Side-chain recognition between a minibinder and an exonuclease

The target is an exonuclease from the Patescibacteria group: MYHLFFIDCEAVGRCPSKGKLIEFGAVAFPSKATFHGVLQTGKQSNEHSAIIDEREVFEKFEKWMLKITKGARPVFVSDNPVFDWQWINDGFWRTLNRNPFGHSARRIGDFYAGLVGDFANASSWKKLRTTPHDHNPVHDAMGNLEAFERLLKEER

The starting minibinder is: SIEDQMTPAERALFDEMKALLREIQQNKTEEGKEYAANLQGLMADFRQFVREARERGSGTAEARSYNAMQMDEFRNDLDYAAYAFRLFLKENP

Modelled complex:
Amino acid sequence: MYHLFFIDCEAVGRCPSKGKLIEFGAVAFPSKATFHGVLQTGKQSNEHSAIIDEREVFEKFEKWMLKITKGARPVFVSDNPVFDWQWINDGFWRTLNRNPFGHSARRIGDFYAGLVGDFANASSWKKLRTTPHDHNPVHDAMGNLEAFERLLKEER
Amino acid sequence: SIEDQMTPAERALFDEMKALLREIQQNKTEEGKEYAANLQGLMADFRQFVREARERGSGTAEARSYNAMQMDEFRNDLDYAAYAFRLFLKENP
């Protein structure tokens, strides 16, 4: 059984050495349980939470995932893991000196390209999103998960 | 058997997996069975890695680097399996 987590990051700058992660959202597949990591004070979410301890955020995120997976490795999934991965990987290594995701991630567009047999078509799956992008990373990650669910159903 | 083909480092890691599995199997809850099943999957993946590592060999720097990276990933996975089970026990005394 695979243990997929759909991740979306909000960051300033192009990479961790030149910027910083502001917040991220994670949604577990298939349960749709959510996690919202907030790393910068003064930035509000709909939940009005402020996280002042970066280590605590990543520690809570790690524990939350491990309880869901029951010891299996979580699988990182996003629409652009080349971007999202760098922030989460940096955060885990800087704060906990480890990363439960290991060294790999899955791109939704590549899964789609494989399903349709067209390597060049890695973006048309986005038409299956029904949730508007709204700068809330949990909502954005949920929208990606919902589109992924439709990919699974429409191929069957 | 594939265990006979393990290097000392591979055998040490696999022995730790077996020890953790025995510990988890003392827990008879439905959750304990899930932790055990997940660890058994990891152990099956590790045996498959050992088979592939024997076919790949260690004669080139690339093969040695790849094998070492895979061993680090399995170590990480085992450590997380153990940590997750200890969290479960702490929350369900």
């Amino acid at each position: 059984m695979y243990h997929l987590f759909f991740i979306d990051c909000e960051a300033v700058g192009r990479c961790p050495s030149k910027g910083k992660l502001i917040e991220f959202g994670a949604v577990a597949f298939p349960s749709k349980a959510t996690f919202h990591g907030v790393l910068q004070t003064g930035k509000q979410s709909n939940e009005h939470s402020a996280i002042i301890d970066e280590r605590e955020v990543f520690e809570k995120f790690e524990k939350w995932m491990l309880k869901i997976t029951k010891g299996a490795r979580p699988v990182f999934v996003s629409d652009n893991p080349v971007f999202d991965w760098q922030w989460i990987n940096d955060g885990f290594w800087r704060t906990l000196n480890r990363n439960p995701f290991g060294h790999s991630a899955r791109r939704i567009g590549d899964f789609y390209a494989g399903l349709v047999g067209d390597f060049a078509n890695a973006s048309s799956w986005k038409k299956l999103r029904t949730t508007p992008h709204d700068h809330n990373p949990v909502h954005d990650a949920m929208g990606n998960l919902e589109a992924f669910e439709r990919l699974l159903k429409e191929e069957r | 058997s594939i265990e006979d083909q393990m290097t000392p480092a591979e055998r040490a890691l696999f022995d730790e997996m077996k020890a953790l599995l025995r510990e988890i199997q003392q827990n008879k809850t439905e959750e304990g069975k899930e932790y055990a099943a997940n660890l058994q999957g990891l152990m099956a993946d590790f045996r498959q890695f050992v088979r592939e590592a024997r076919e790949r060999g260690s004669g080139t720097a690339e093969a040695r680097s790849y094998n070492a990276m895979q061993m680090d990933e399995f170590r990480n996975d085992l450590d997380y399996a153990a940590y997750a089970f200890r969290l479960f026990l702490k929350e369900n005394p």

All structures and binding effects described here are computed rather than measured.

1. Applied to the starting design, Asp77Ala is predicted to favor binding. Binder Asp77, in helix 3, forms a salt bridge with target Arg73, whereas alanine simply rests against it. The arginine also releases binder Glu73, pairing instead with Asp45 and lying against Leu42 in binder helix 2. The smaller side chain probably lets it settle among better-placed partners. This variant becomes the template, the best design so far, on which further edits are made.

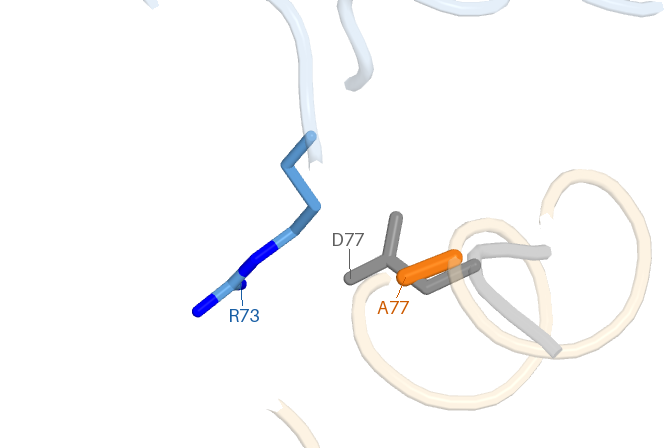
Asp77Ala beside target Arg73, with the old side chain in gray, the new one in orange and the target in blue. These views use one predicted model apiece and draw its polar contacts as dashes; the discussion ignores those that don't recur across predictions.

2. The Glu91Gly variant, built from the template, is predicted to be much the weaker binder. Binder Glu91, near the end of helix 3, pairs with target Lys67, while glycine makes no lasting contact. Target Arg73 also leaves binder Leu42 and Asp45 and returns to Glu73. The lost charge pair is a likely cause, perhaps compounded by glycine's low helix propensity. Glu91 stays.

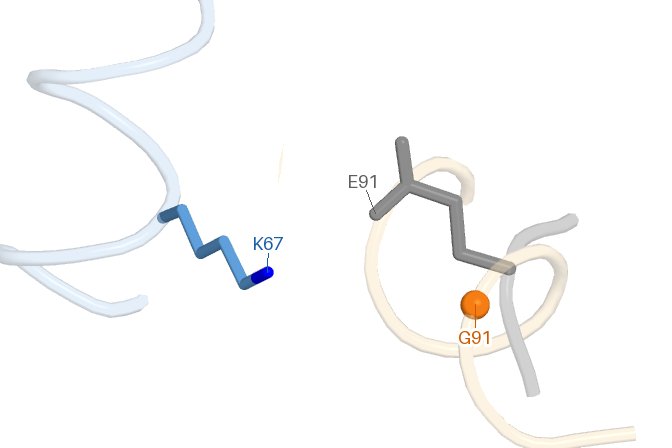
Glu91Gly and target Lys67.

3. In simulations of the complex, the Leu87Val variant is predicted to bind about as favorably as the template. In binder helix 3, leucine lies against target Lys63 and Lys67, and the shorter valine meets target Leu66. Binder Tyr80 meanwhile trades hydrogen bonds to target Glu62 and Arg98 for bonds to Thr69 and the Met65 backbone. The exchanges appear to balance, and Leu87 is retained.

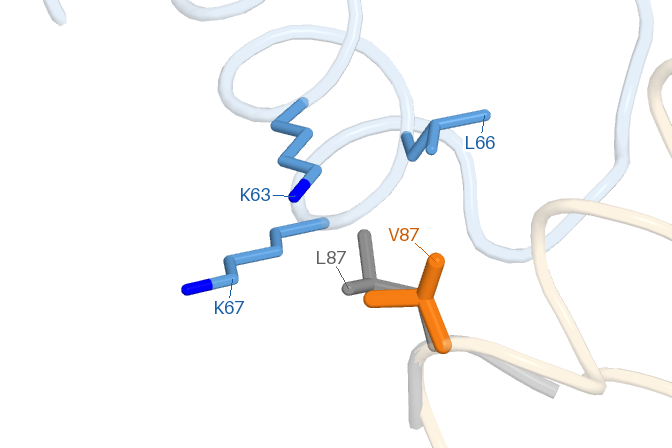
Leu87Val with target Lys63, Leu66 and Lys67.

4. Applied to the template, Gln5Leu/Asp45Glu is computed to favor binding. Binder position 5, in a loop, has no persistent target contact in either form. In helix 2, Glu45 preserves the salt bridge to target Arg73, and its extra methylene may ease the geometry. Binder Tyr80 shifts as in variant 3, where the shift came with no net gain. Neither edit can be credited alone, and both enter the template.

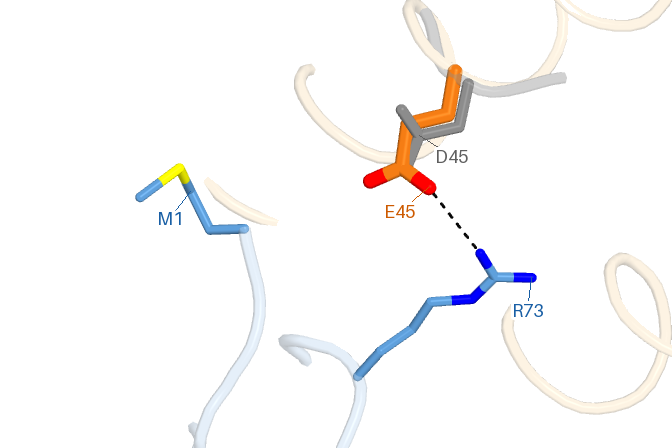
Asp45Glu with target Met1 and Arg73.

5. Built from the new template, the Asn38Ser/Ala77Val variant is expected to be the weaker binder. Asn38, in binder helix 2, hydrogen-bonds to the backbone of target Thr69 and Lys70, and serine keeps only the Lys70 bond. Binder Val77 merely grazes target Arg73, which loses its contact with binder Leu42. Either the shorter polar group or the added branching could be responsible. Neither edit is kept.

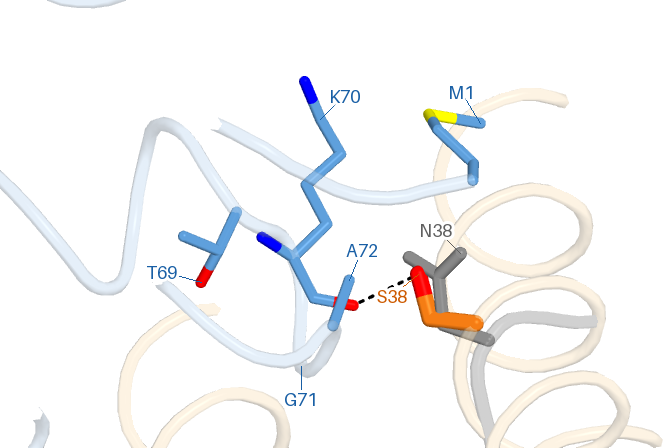
Asn38Ser with target Met1 and the loop from Thr69 to Ala72.

6. In simulations, the Glu34Arg variant is predicted to bind less favorably than the template. Glu34, in binder helix 2, forms a salt bridge with target Lys70. Arginine still lies along that lysine but brings two positive charges together. Binder Glu31 takes up a salt bridge with the lysine, apparently without making up for the repulsion. The template keeps Glu34.

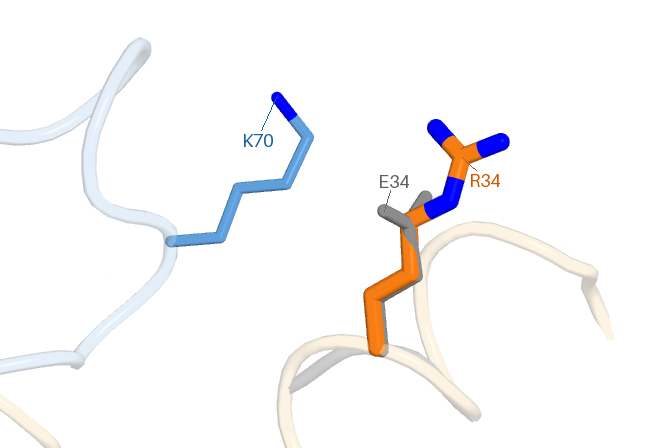
Glu34Arg beside target Lys70.

7. Applied to the template, Asn76Thr/Glu91Trp is computed to disfavor binding strongly. Binder helix 3 loses two polar links. Asn76 hydrogen-bonds to the backbone of target Asn99, a residue that threonine hardly reaches. Tryptophan at binder position 91 leans on target Lys67 but cannot pair with its charge. The result agrees with variant 2, although the share of each edit is unknown. Both are discarded.

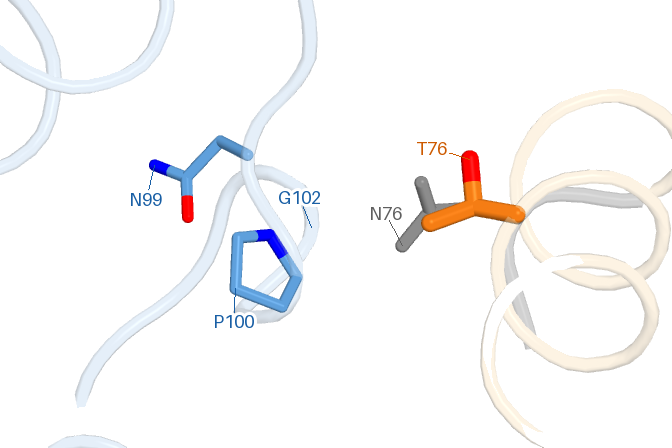
Asn76Thr with target Asn99, Pro100 and Gly102.

8. The Tyr80Trp/Tyr83Leu variant is predicted to bind neither more strongly nor more weakly than the template. Tyr80, in binder helix 3, sits among target Leu66, Thr69, Gly71, Pro74 and Pro100. Tryptophan fills much the same site, hydrogen-bonding to target Thr69 and the Ala72 backbone. At binder position 83, leucine keeps tyrosine's contact with target Leu66 but gives up its hydrogen bond to target Arg98. The edits may each be tolerated or may offset one another, and neither is adopted.

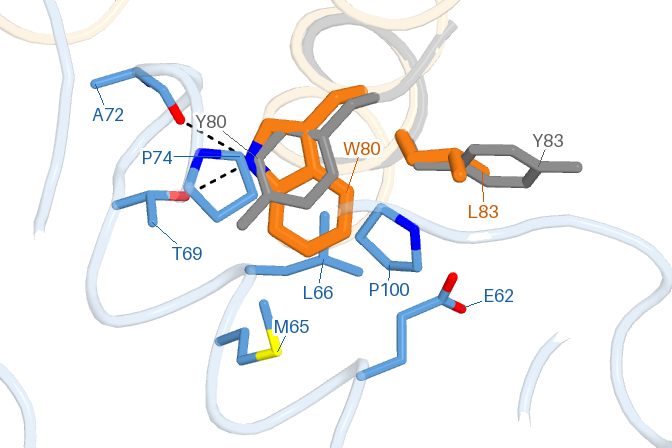
Tyr80Trp/Tyr83Leu among target Glu62, Met65, Leu66, Thr69, Ala72, Pro74 and Pro100.

9. In simulations, the Tyr35Glu/Tyr80Phe variant is computed to bind far less favorably than the template. The first edit removes a ring in binder helix 2 that rests on target Lys70. The second removes the hydroxyl through which binder Tyr80 bonds to target Thr69 and nearby backbone. Either loss could matter, but the variant cannot be placed reliably on the target, so its contacts are unknown. Both tyrosines stay.

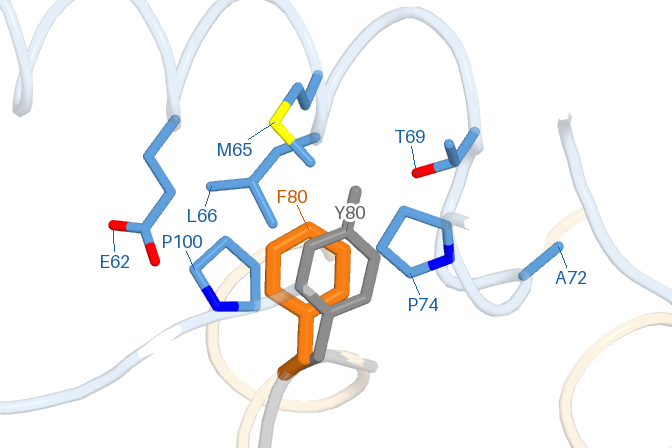
Tyr80Phe, superimposed on the template's pose, with target residues including Met65, Leu66, Thr69 and Pro100.

10. Applied to the template, Asn38Trp/Glu73Tyr is predicted to disfavor binding sharply. In the template, binder Asn38 bonds to the target backbone at Thr69 and Lys70, and binder Glu73, in helix 3, hydrogen-bonds to target His103. Bulky rings may fit poorly at these close polar contacts. No dependable model of the complex emerges, however, and the two effects cannot be separated. The template is unchanged.

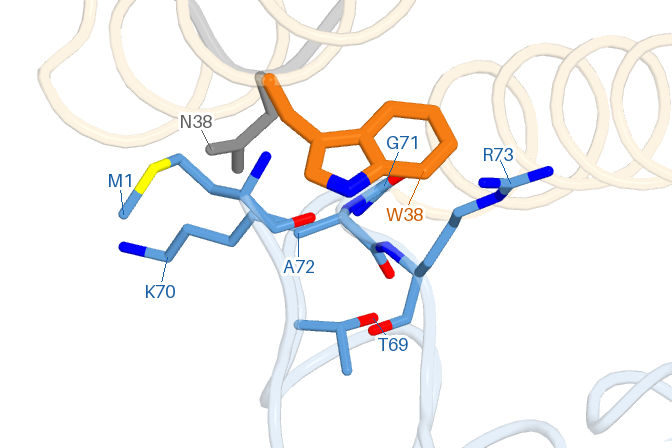
Asn38Trp, superimposed on the template's pose, with target Met1 and the loop from Thr69 to Arg73.

11. The Ala81Thr variant, built from the template, is modelled as the weaker binder. Ala81, in binder helix 3, just brushes target Gly71, while threonine sits against it and hydrogen-bonds to its backbone. Elsewhere, binder Leu42 loses touch with target Arg73. The local contacts do not explain the decline, though a beta-branched residue may suit the helix less well. Ala81 remains.

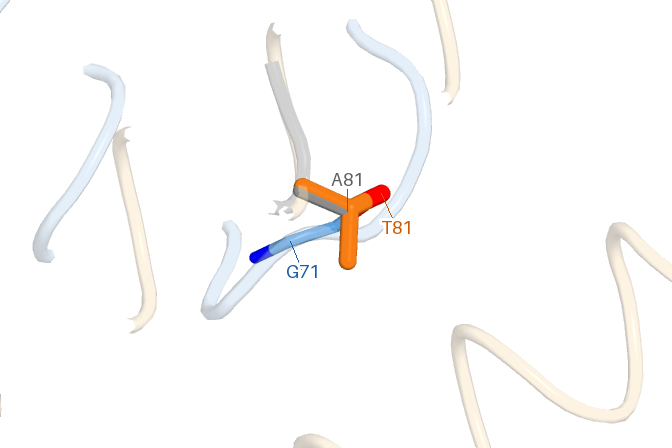
Ala81Thr beside target Gly71.

12. In simulations, the Tyr83Arg variant is predicted to bind more favorably than the template. At this position in binder helix 3, both side chains lie against target Leu66 and Arg98. Arginine forfeits the hydrogen bond to target Arg98 and brings a like charge near it, but gains a salt bridge with target Glu62. The new ion pair seems to outweigh those costs, while the long aliphatic stem maintains the packing. Arg83 enters the template.

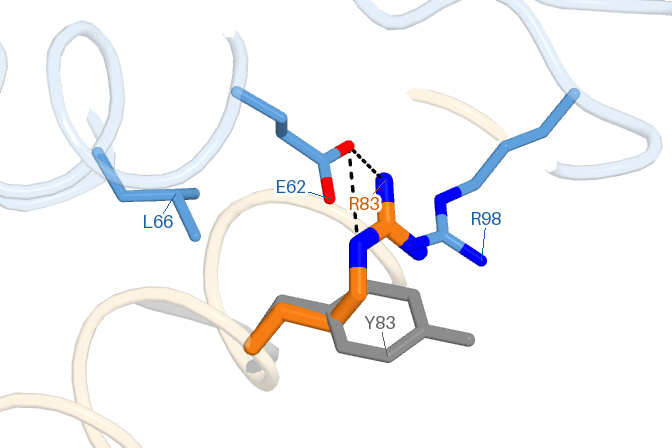
Tyr83Arg with target Glu62, Leu66 and Arg98.

13. Applied to this template, Tyr35Lys is expected to disfavor binding. Binder position 35 touches target Lys70 before and after, and binder Glu31 gains a salt bridge to that lysine, so no lost contact accounts for the result. A broad, neutral ring plausibly supports the target lysine better than a flexible cation does. Tyr35 is retained.

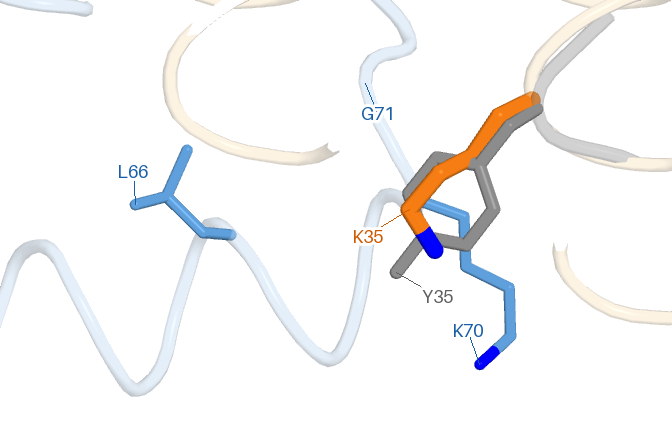
Tyr35Lys with target Leu66, Lys70 and Gly71.

14. The Asn38Glu variant, built from the template, is predicted to be by far the weaker binder. Glutamate at binder position 38 still touches target Ala72 but loses the hydrogen bonds to the backbone of target Thr69 and Lys70. An amide can donate to backbone carbonyls and a carboxylate cannot, which probably leaves a poorly compensated charge against the loop. Asn38 stays.

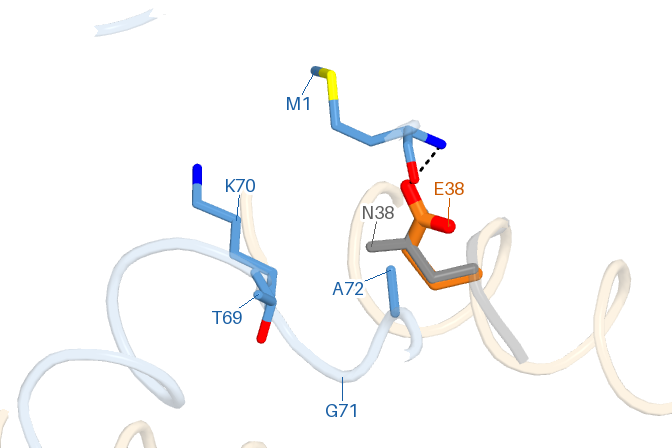
Asn38Glu with target Met1 and the loop from Thr69 to Ala72.

15. In simulations, the Ala84Tyr variant is computed to bind much less favorably than the template. Ala84, in binder helix 3, sits on target Leu66, and tyrosine extends to target Lys70 and Gly71 as well. However, binder Tyr35, Tyr80 and Leu87 lose their packing against target Lys70, Thr69 and Lys67, respectively. The ring seems to win its contacts by crowding its neighbors, and the edit is dropped.

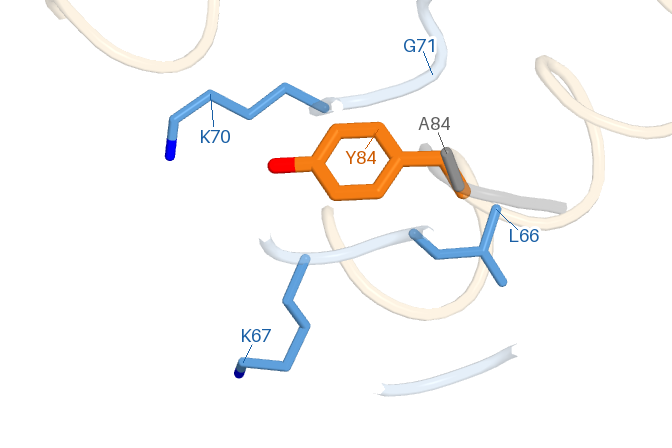
Ala84Tyr among target Leu66, Lys67, Lys70 and Gly71.

16. Applied to the template, Phe74Trp is predicted to be roughly binding-neutral. Either ring at this position in binder helix 3 makes only glancing contact with target Arg73, and the other contacts are unchanged. The position appears too peripheral for a larger ring to help. Phe74 is kept.

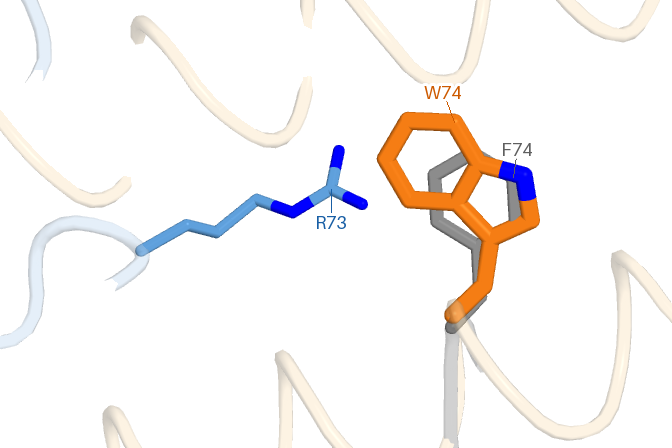
Phe74Trp and target Arg73.

17. The Tyr80Ala variant, built from the template, is computed to be the weaker binder. Binder Tyr80 nestles among target Leu66, Thr69, Gly71, Pro74 and Pro100, with hydrogen bonds to Thr69 and the Met65 backbone. Alanine only skims target Leu66, from which binder Arg83 and Leu87 also disengage. The ring thus seems both to fill its site and to support adjacent packing. Tyr80 remains.

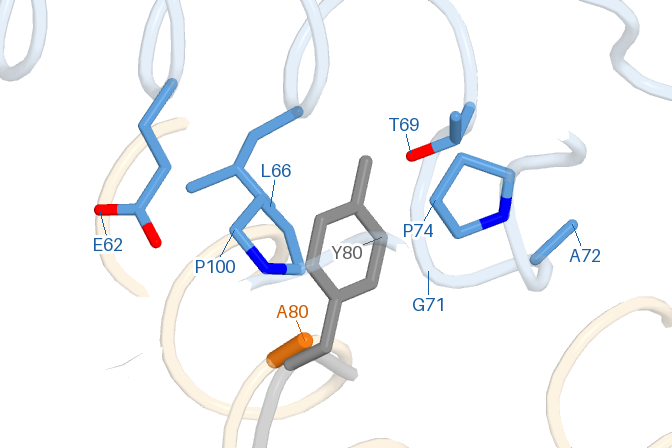
Tyr80Ala with target residues including Leu66, Thr69, Gly71, Pro74 and Pro100.

The best design overall carries Gln5Leu/Asp45Glu/Asp77Ala/Tyr83Arg. It is predicted to bind far more favorably than the starting design, through a confidently modelled interface. Its sequence is: SIEDLMTPAERALFDEMKALLREIQQNKTEEGKEYAANLQGLMAEFRQFVREARERGSGTAEARSYNAMQMDEFRNALDYAARAFRLFLKENP

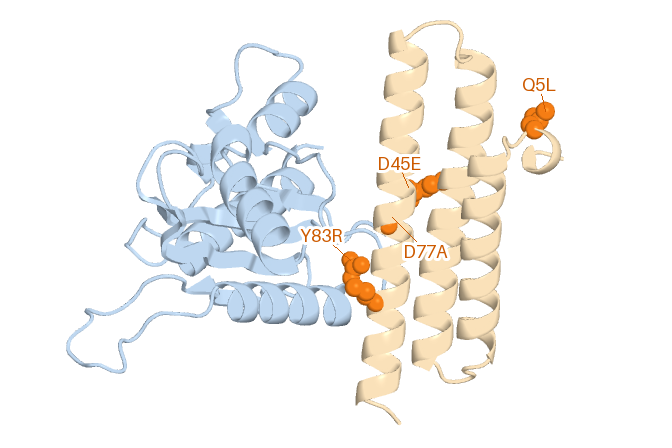
The whole final complex, with the target in pale blue, the binder in pale orange and the side chains that differ from the start as orange spheres.

Against this target, the predictions favor a binder whose helices 2 and 3 cover a nonpolar patch and complement the mostly positive charges around it. A large aromatic residue at binder position 80 fills the site formed by target Leu66, Pro74 and Pro100. Tyrosine serves, and tryptophan, also a hydrogen-bond donor, is tolerated at least alongside Leu83. Binder position 87 accepts leucine or valine, and tyrosine is preferred to lysine at position 35.

The favored charge pairs join binder Glu34, Glu45 and Glu91 to target Lys70, Arg73 and Lys67, respectively, and binder Arg83 to target Glu62. Placement appears to count as much as sign, since alanine is preferred at binder position 77 even though aspartate forms a salt bridge there. Along the target's loops, the predictions favor an amide donor at binder position 38. Binder Asn76 and Glu73 add hydrogen bonds to target Asn99 and His103, though their separate contributions are untested.

The models disfavor positive charge at binder positions 34 and 35, a carboxylate at 38, removal of the ring at 80 and loss of the glutamate at 91. They also favor keeping alanine at binder positions 81 and 84, where the larger residues tried add contacts of their own yet weaken predicted binding.